Target, the type III secretion system negative regulator GrlR from Nitrobacteraceae: MLQNGLYSIAFNAGLGGSGGAGVVVLCDGVLLGGDSSLLYKGAYSQRDGKFEATVRTSRHANEIPSLFGLDEATLSFAGTIIRGDARGFGASPQVPDIRLEVHLKFRAPI

Starting nanobody, numbered sequentially along the chain: EVQLVESGGGVVQPGGSLRLSCVASRILDDDSNFAWYRQTPGNQRDWLATILGDDITSYADSVKGRFTVSRDNAKNTVYLQMNSLRPEDTALYYCRDRRYDYWGQGTLVTVSS

A model of the two together, with the target as the first chain:
Amino acid sequence: MLQNGLYSIAFNAGLGGSGGAGVVVLCDGVLLGGDSSLLYKGAYSQRDGKFEATVRTSRHANEIPSLFGLDEATLSFAGTIIRGDARGFGASPQVPDIRLEVHLKFRAPI
Amino acid sequence: EVQLVESGGGVVQPGGSLRLSCVASRILDDDSNFAWYRQTPGNQRDWLATILGDDITSYADSVKGRFTVSRDNAKNTVYLQMNSLRPEDTALYYCRDRRYDYWGQGTLVTVSS
Repeated sequence: MLQNGLYSIAFNAGLGGSGGAGVVVLCDGVLLGGDSSLLYKGAYSQRDGKFEATVRTSRHANEIPSLFGLDEATLSFAGTIIRGDARGFGASPQVPDIRLEVHLKFRAPI
Repeated sequence: EVQLVESGGGVVQPGGSLRLSCVASRILDDDSNFAWYRQTPGNQRDWLATILGDDITSYADSVKGRFTVSRDNAKNTVYLQMNSLRPEDTALYYCRDRRYDYWGQGTLVTVSS
């Protein structure tokens, strides 16, 4: 079960894509966070050891390239919960050839 | 300061439907973050549904497929459509504006024969 709390995330765009890291807070179905270039605002659900999420990204730092070269994107994630951590994959219709692998690790409760 | 007024609660039979309304005293925008909770006596409030902006939603497993959250920006109102109601859905229902962490006073839903 994904507890309300602070998570670190690691992500990889696959097939020659860049990796990255960020942080999110999960709280009662809301996901908020960011990395060095993007804000993350979204919602998540969980059932039977699986999660799904919809995340809208927007740029907060102009000097740093975004992961997809877009100022804004909407991504859909699905994956598996493993002892309070999670692993999954994400995609966006705006960048259909890219599959984002993500790992969430619980860091602190709220 | 933000005020929230919930309405639409009442008594319904099992299998029935209700639509709850939450009227906000502020204009809703793309950054609005609202949620519905419910509470039974002696328990903490349980999260049910979230709407971020007008199209990003999530649901607790206990209500997914039966409840739908939505909003109407022209009316500054967030809705909870509740279908296939069960006796265990009997509770006081609250909306919450998560931008300012404000709660309404609640609206009572009773599901009984």

The site covers the target's strand residues Cys27, Val30, Leu32, Lys41 to Arg47, Glu52, Thr54 and Arg56, and its loop residues Asp28, Gly29 and Asp48. The nanobody meets it with all three CDRs and part of the framework. All structures and changes in binding here are predictions, not measurements. Each mutant is built on and compared with the template, the best design up to that point.

## Mutant 1

Ile56→Phe and Ser58→Ile both lie in CDR2. Ile56 rests on target Gly42, Ala43, Thr54 and Arg56, while Ser58 hydrogen-bonds to the backbone of target Gly29 and Tyr44. The mutant ranks far lower, with no reliable pose. Isoleucine cannot replace serine's hydroxyl, and either larger side chain may crowd the strands.

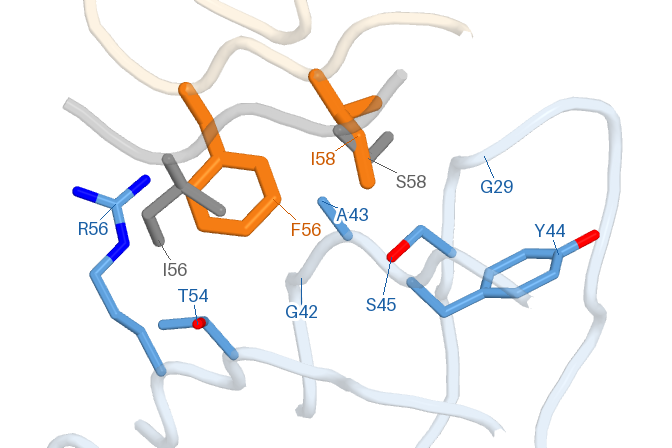
Ile56→Phe and Ser58→Ile near target Gly29, Tyr44 and Arg56, with old side chains gray, new ones orange and target residues blue. Each close-up shows one of several predicted models, with close polar atoms joined by dashes; the text follows the consensus of the predictions, so the two can differ.

## Mutant 2

The CDR2 swaps are Thr57→Lys and Tyr59→Trp. Thr57 grazes target Ala43, and the Tyr59 backbone hydrogen-bonds to target Ser45. The pair is predicted to boost binding and becomes the template. Both contacts stay as they were, leaving the gain unexplained.

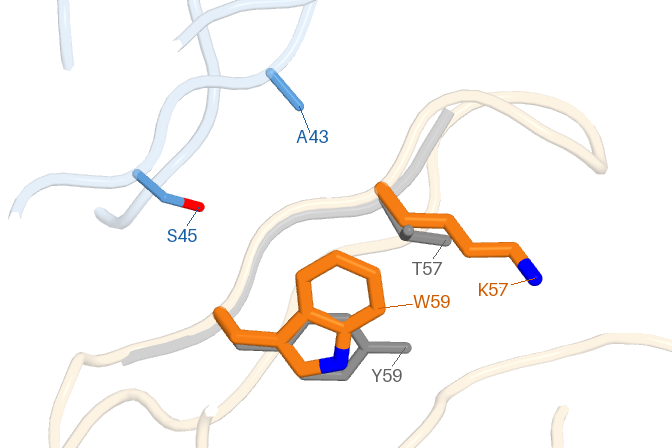
Thr57→Lys and Tyr59→Trp with target Ala43 and Ser45.

## Mutant 3

Asp30→Thr changes a CDR1 residue that brushes target Arg56, and Leu52→Trp a CDR2 residue lying against target Lys41 and Gly42. The predicted effect is negative. Thr30 remains peripheral. Trp52 additionally reaches target Val30 and Leu32, but Ile56 loses target Thr54, so the large ring may displace its neighbour.

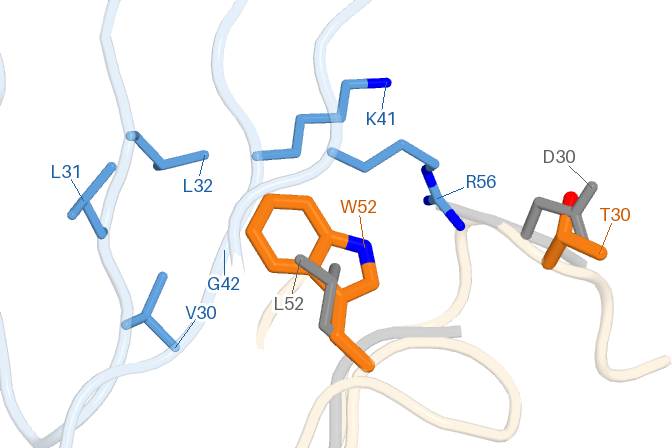
Asp30→Thr and Leu52→Trp with target Val30, Leu32, Lys41 and Arg56.

## Mutant 4

Ile56→Leu alters the contact with target Thr54 and Arg56, and Ser58→Leu replaces the hydrogen bonder at target Gly29 and Tyr44. Together they are predicted to be very damaging, and no dependable pose emerges. The first swap only moves a branch, so the second, which adds bulk and removes a hydroxyl, is the likelier cause.

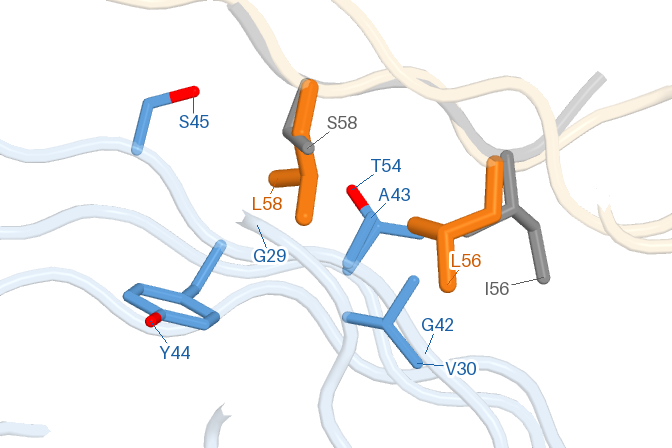
Ile56→Leu and Ser58→Leu, overlaid on the earlier pose, near target Gly29, Tyr44 and Thr54.

## Mutant 5

Asp30→Glu lengthens the acid near target Arg56, and Ile56→Leu reshapes the side chain on target Gly42, Ala43, Thr54 and Arg56. This mutant ranks higher, and both swaps carry forward. Glu30 has no steady contact and Leu56 keeps only target Thr54 and Arg56, so the gain has no evident source. Leucine's acceptability here does point further to Ser58→Leu as the problem in mutant 4.

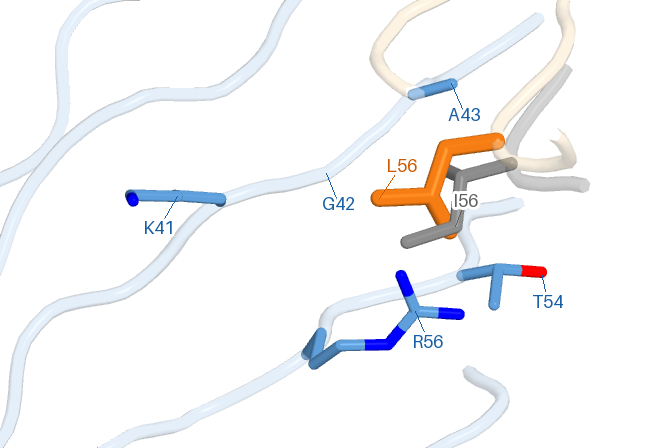
Ile56→Leu with target Gly42, Thr54 and Arg56.

## Mutant 6

Leu52→Phe, at target Lys41 and Gly42, comes with Arg98→Glu in CDR3. Arg98 hydrogen-bonds to the backbone of target Cys27 and Asp28 and leans on target Val30. The swaps are predicted to diminish binding sharply, and the pose is uncertain. Glutamate may be repelled by target Asp28, though the new ring could also contribute.

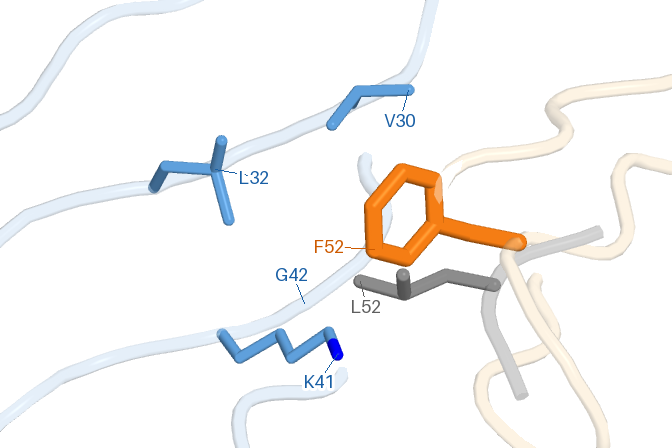
Leu52→Phe with target Val30, Leu32, Lys41 and Gly42.

## Mutant 7

Trp59→Tyr restores the original residue opposite target Ser45, and Arg98→Leu replaces the donor to target Cys27 and Asp28. The predicted effect is strongly negative. Tyr59 loses the backbone bond, and Leu98 only skims target Val30. Undoing part of mutant 2 may cost something, and branched leucine may fit poorly where slender arginine lay.

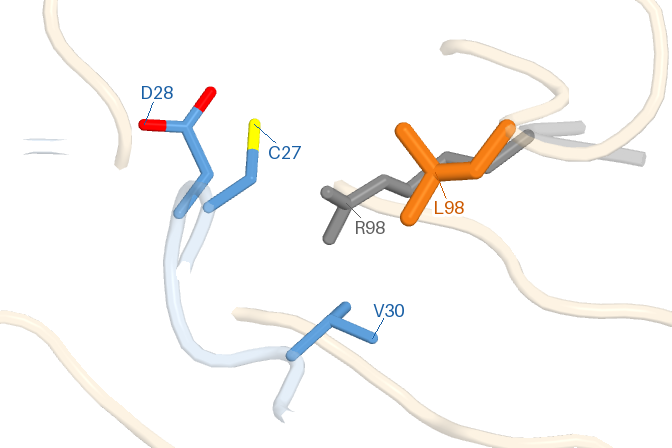
Arg98→Leu with target Cys27, Asp28 and Val30.

## Mutant 8

Leu52→Phe is paired with Ser58→Asn, changing the contacts at target Lys41 and Gly42 and at target Gly29 and Tyr44. The mutant ranks much lower and has no convincing pose. Asparagine can hydrogen-bond but may be too large for serine's place, although Phe52 could equally be responsible.

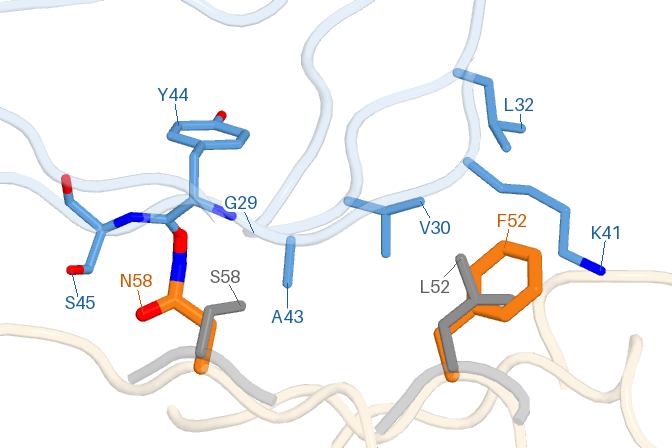
Leu52→Phe and Ser58→Asn near target Gly29, Lys41 and Tyr44.

## Mutant 9

Leu56→Glu replaces the residue on target Thr54 and Arg56, and Arg98→Trp the one bonded to target Cys27 and Asp28. A steep fall in binding is predicted. Glu56 touches only target Thr54, while Trp98 lies on target Cys27 and Val30 without hydrogen bonds. Binder Arg96 gains a salt bridge to target Asp28, but binder Asp55 loses one to target Arg56. The new acid and ring may both unsettle the fit.

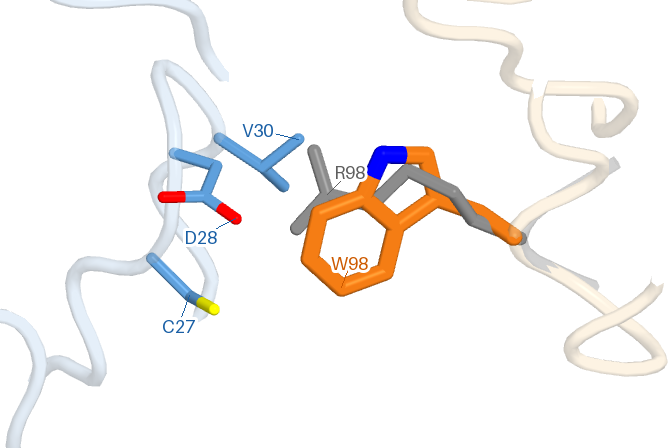
Arg98→Trp with target Cys27, Asp28 and Val30.

## Mutant 10

Leu52→Ser shrinks the side chain on target Lys41 and Gly42, and Ser58→Val alters the one bonded to target Gly29 and Tyr44. The result ranks far below the template, without a trustworthy pose. Lost nonpolar packing at 52 and the missing hydroxyl at 58 are both plausible causes.

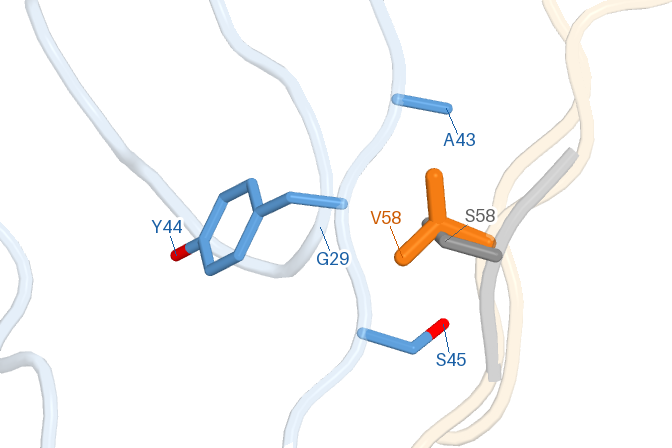
Ser58→Val, overlaid on the earlier pose, with target Gly29, Ala43 and Tyr44.

## Mutant 11

Leu52→Lys and Leu56→Phe replace the leucines on target Lys41 and Gly42 and on target Thr54 and Arg56. They are predicted to be highly damaging, with the pose left unresolved. Lysine may be repelled by target Lys41, and phenylalanine may be too bulky.

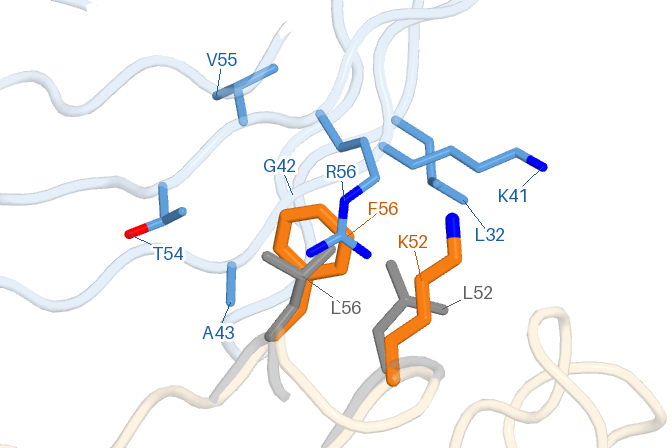
Leu52→Lys and Leu56→Phe, overlaid on the earlier pose, near target Lys41, Thr54 and Arg56.

## Mutant 12

Leu56→Val shortens the side chain on target Thr54 and Arg56, while Ser58→Arg lengthens the one between target Gly29 and Tyr44. Predicted binding diminishes greatly, and no firm pose is found. Arginine probably lacks room, though valine's shorter reach may also matter.

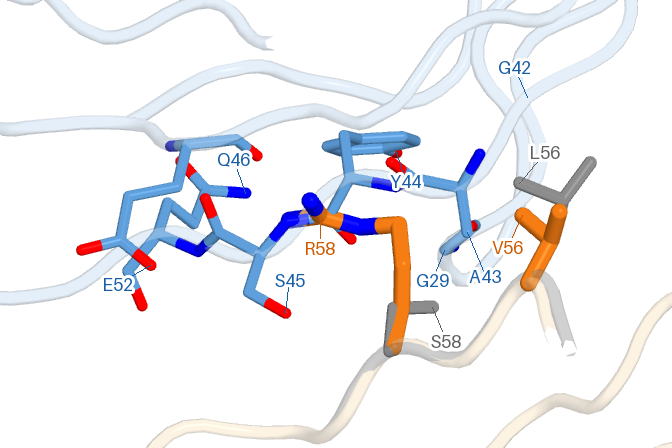
Leu56→Val and Ser58→Arg, overlaid on the earlier pose, near target Gly29, Ala43 and Tyr44.

## Mutant 13

Asn33→Trp changes a CDR1 residue just reaching target Val30, and Ser58→Gln the partner of target Gly29 and Tyr44. The mutant ranks far lower. Trp33 covers target Cys27, Val30 and Leu32, but Gln58 keeps only the hydrogen bond to target Tyr44. Leu56 slides from target Thr54 and Arg56 to Lys41 and Gly42, and Trp59 loses its bond to target Ser45. The added bulk seems to push CDR2 out of position.

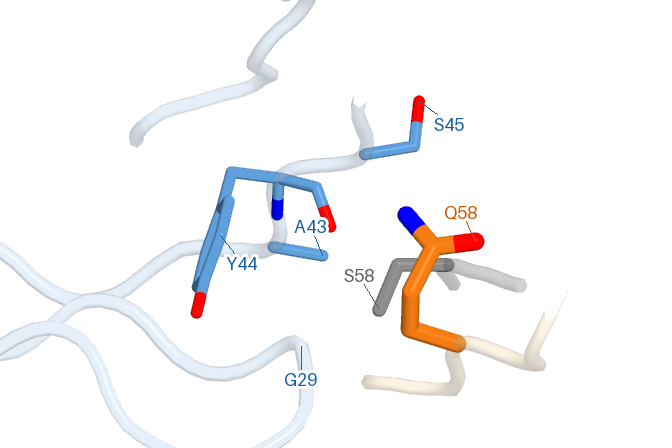
Ser58→Gln with target Gly29, Tyr44 and Ser45.

## Mutant 14

Asn33→Ile, at the edge of target Val30, accompanies Leu52→Ile, on target Lys41 and Gly42. The pair is predicted to be tolerated, ranking about level, and the template stays. Both isoleucines pack against target Val30, while Arg98 loses that contact and its bond to target Asp28. These gains and losses may cancel.

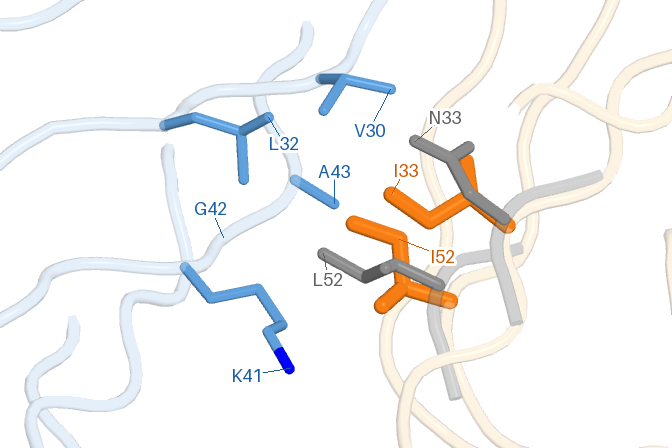
Asn33→Ile and Leu52→Ile with target Val30, Leu32 and Lys41.

## Mutant 15

Asn33→Ile, beside target Val30, now joins Arg98→Met, which replaces the donor to target Cys27 and Asp28. The combination is predicted to be advantageous and becomes the template. Ile33 packs on target Val30 and Leu32, Met98 makes only light contacts, and binder Arg96 forms a salt bridge with target Asp28. Flexible methionine may leave room for Ile33 while Arg96 takes over the polar role, but neither swap is tested alone.

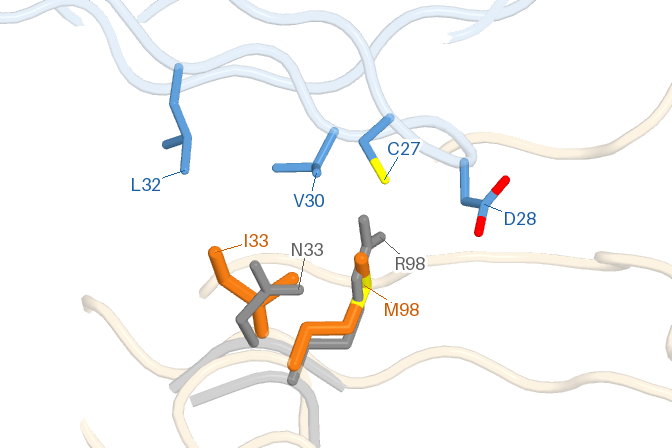
Asn33→Ile and Arg98→Met with target Cys27, Asp28, Val30 and Leu32.

## Mutant 16

Thr50→Arg replaces a CDR2 residue that hydrogen-bonds to the target Asp28 backbone, and Met98→Phe one lightly touching target Cys27, Asp28 and Val30. The predicted effect is severely negative, with no credible pose. Either larger side chain could crowd this loop.

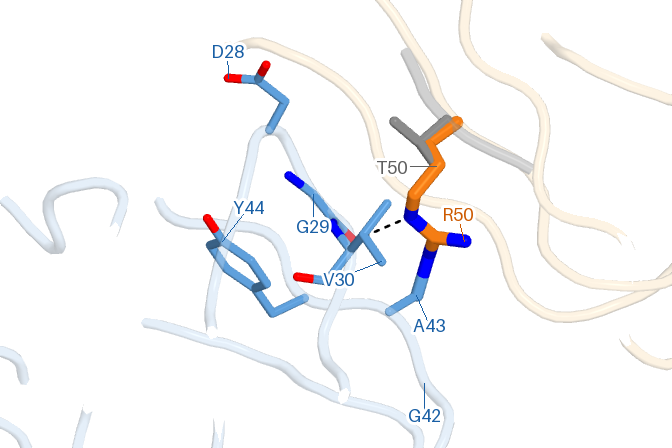
Thr50→Arg with target Asp28, Gly29 and Val30.

## What the target wants

The best design is mutant 15: EVQLVESGGGVVQPGGSLRLSCVASRILDEDSIFAWYRQTPGNQRDWLATILGDDLKSWADSVKGRFTVSRDNAKNTVYLQMNSLRPEDTALYYCRDMRYDYWGQGTLVTVSS

It carries Asp30→Glu, Asn33→Ile, Ile56→Leu, Thr57→Lys, Tyr59→Trp and Arg98→Met. It ranks far above the start, and its interface is modelled with confidence.

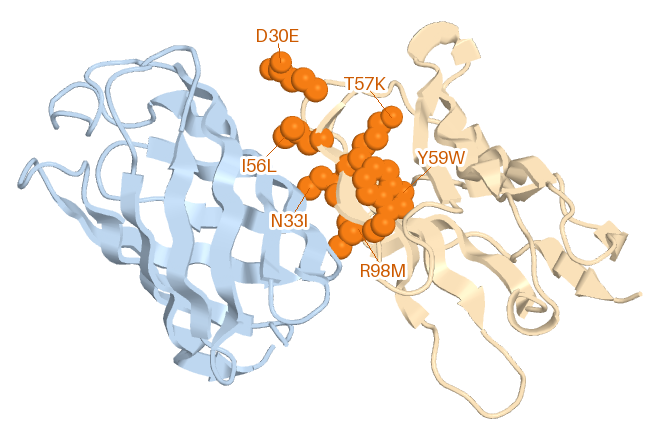
The final complex, with the target pale blue, the binder pale orange and changed side chains as orange spheres.

The predictions favor surrounding target Asp28 with hydrogen bonds from binder Tyr37, Trp47 and Thr50 and a salt bridge from Arg96. Binder acids Asp31 and Asp61 pair with target Lys41 and Arg47, while the Glu30 and Trp59 backbones bond to target Arg56 and Ser45.

Medium aliphatic side chains suit the strands: isoleucine at binder position 33 for target Val30 and Leu32, and leucine or isoleucine at 52 and 56. Position 58 appears to need small, polar serine, since every mutant replacing it ranks far lower. At 98, the long, unbranched chains of methionine and arginine fare best.

Because swaps come in pairs, individual blame is uncertain, but the predictions argue against aromatic rings at 33, 52, 56 and 98, arginine at 50, lysine or serine at 52, glutamate at 56 or 98, and leucine at 98.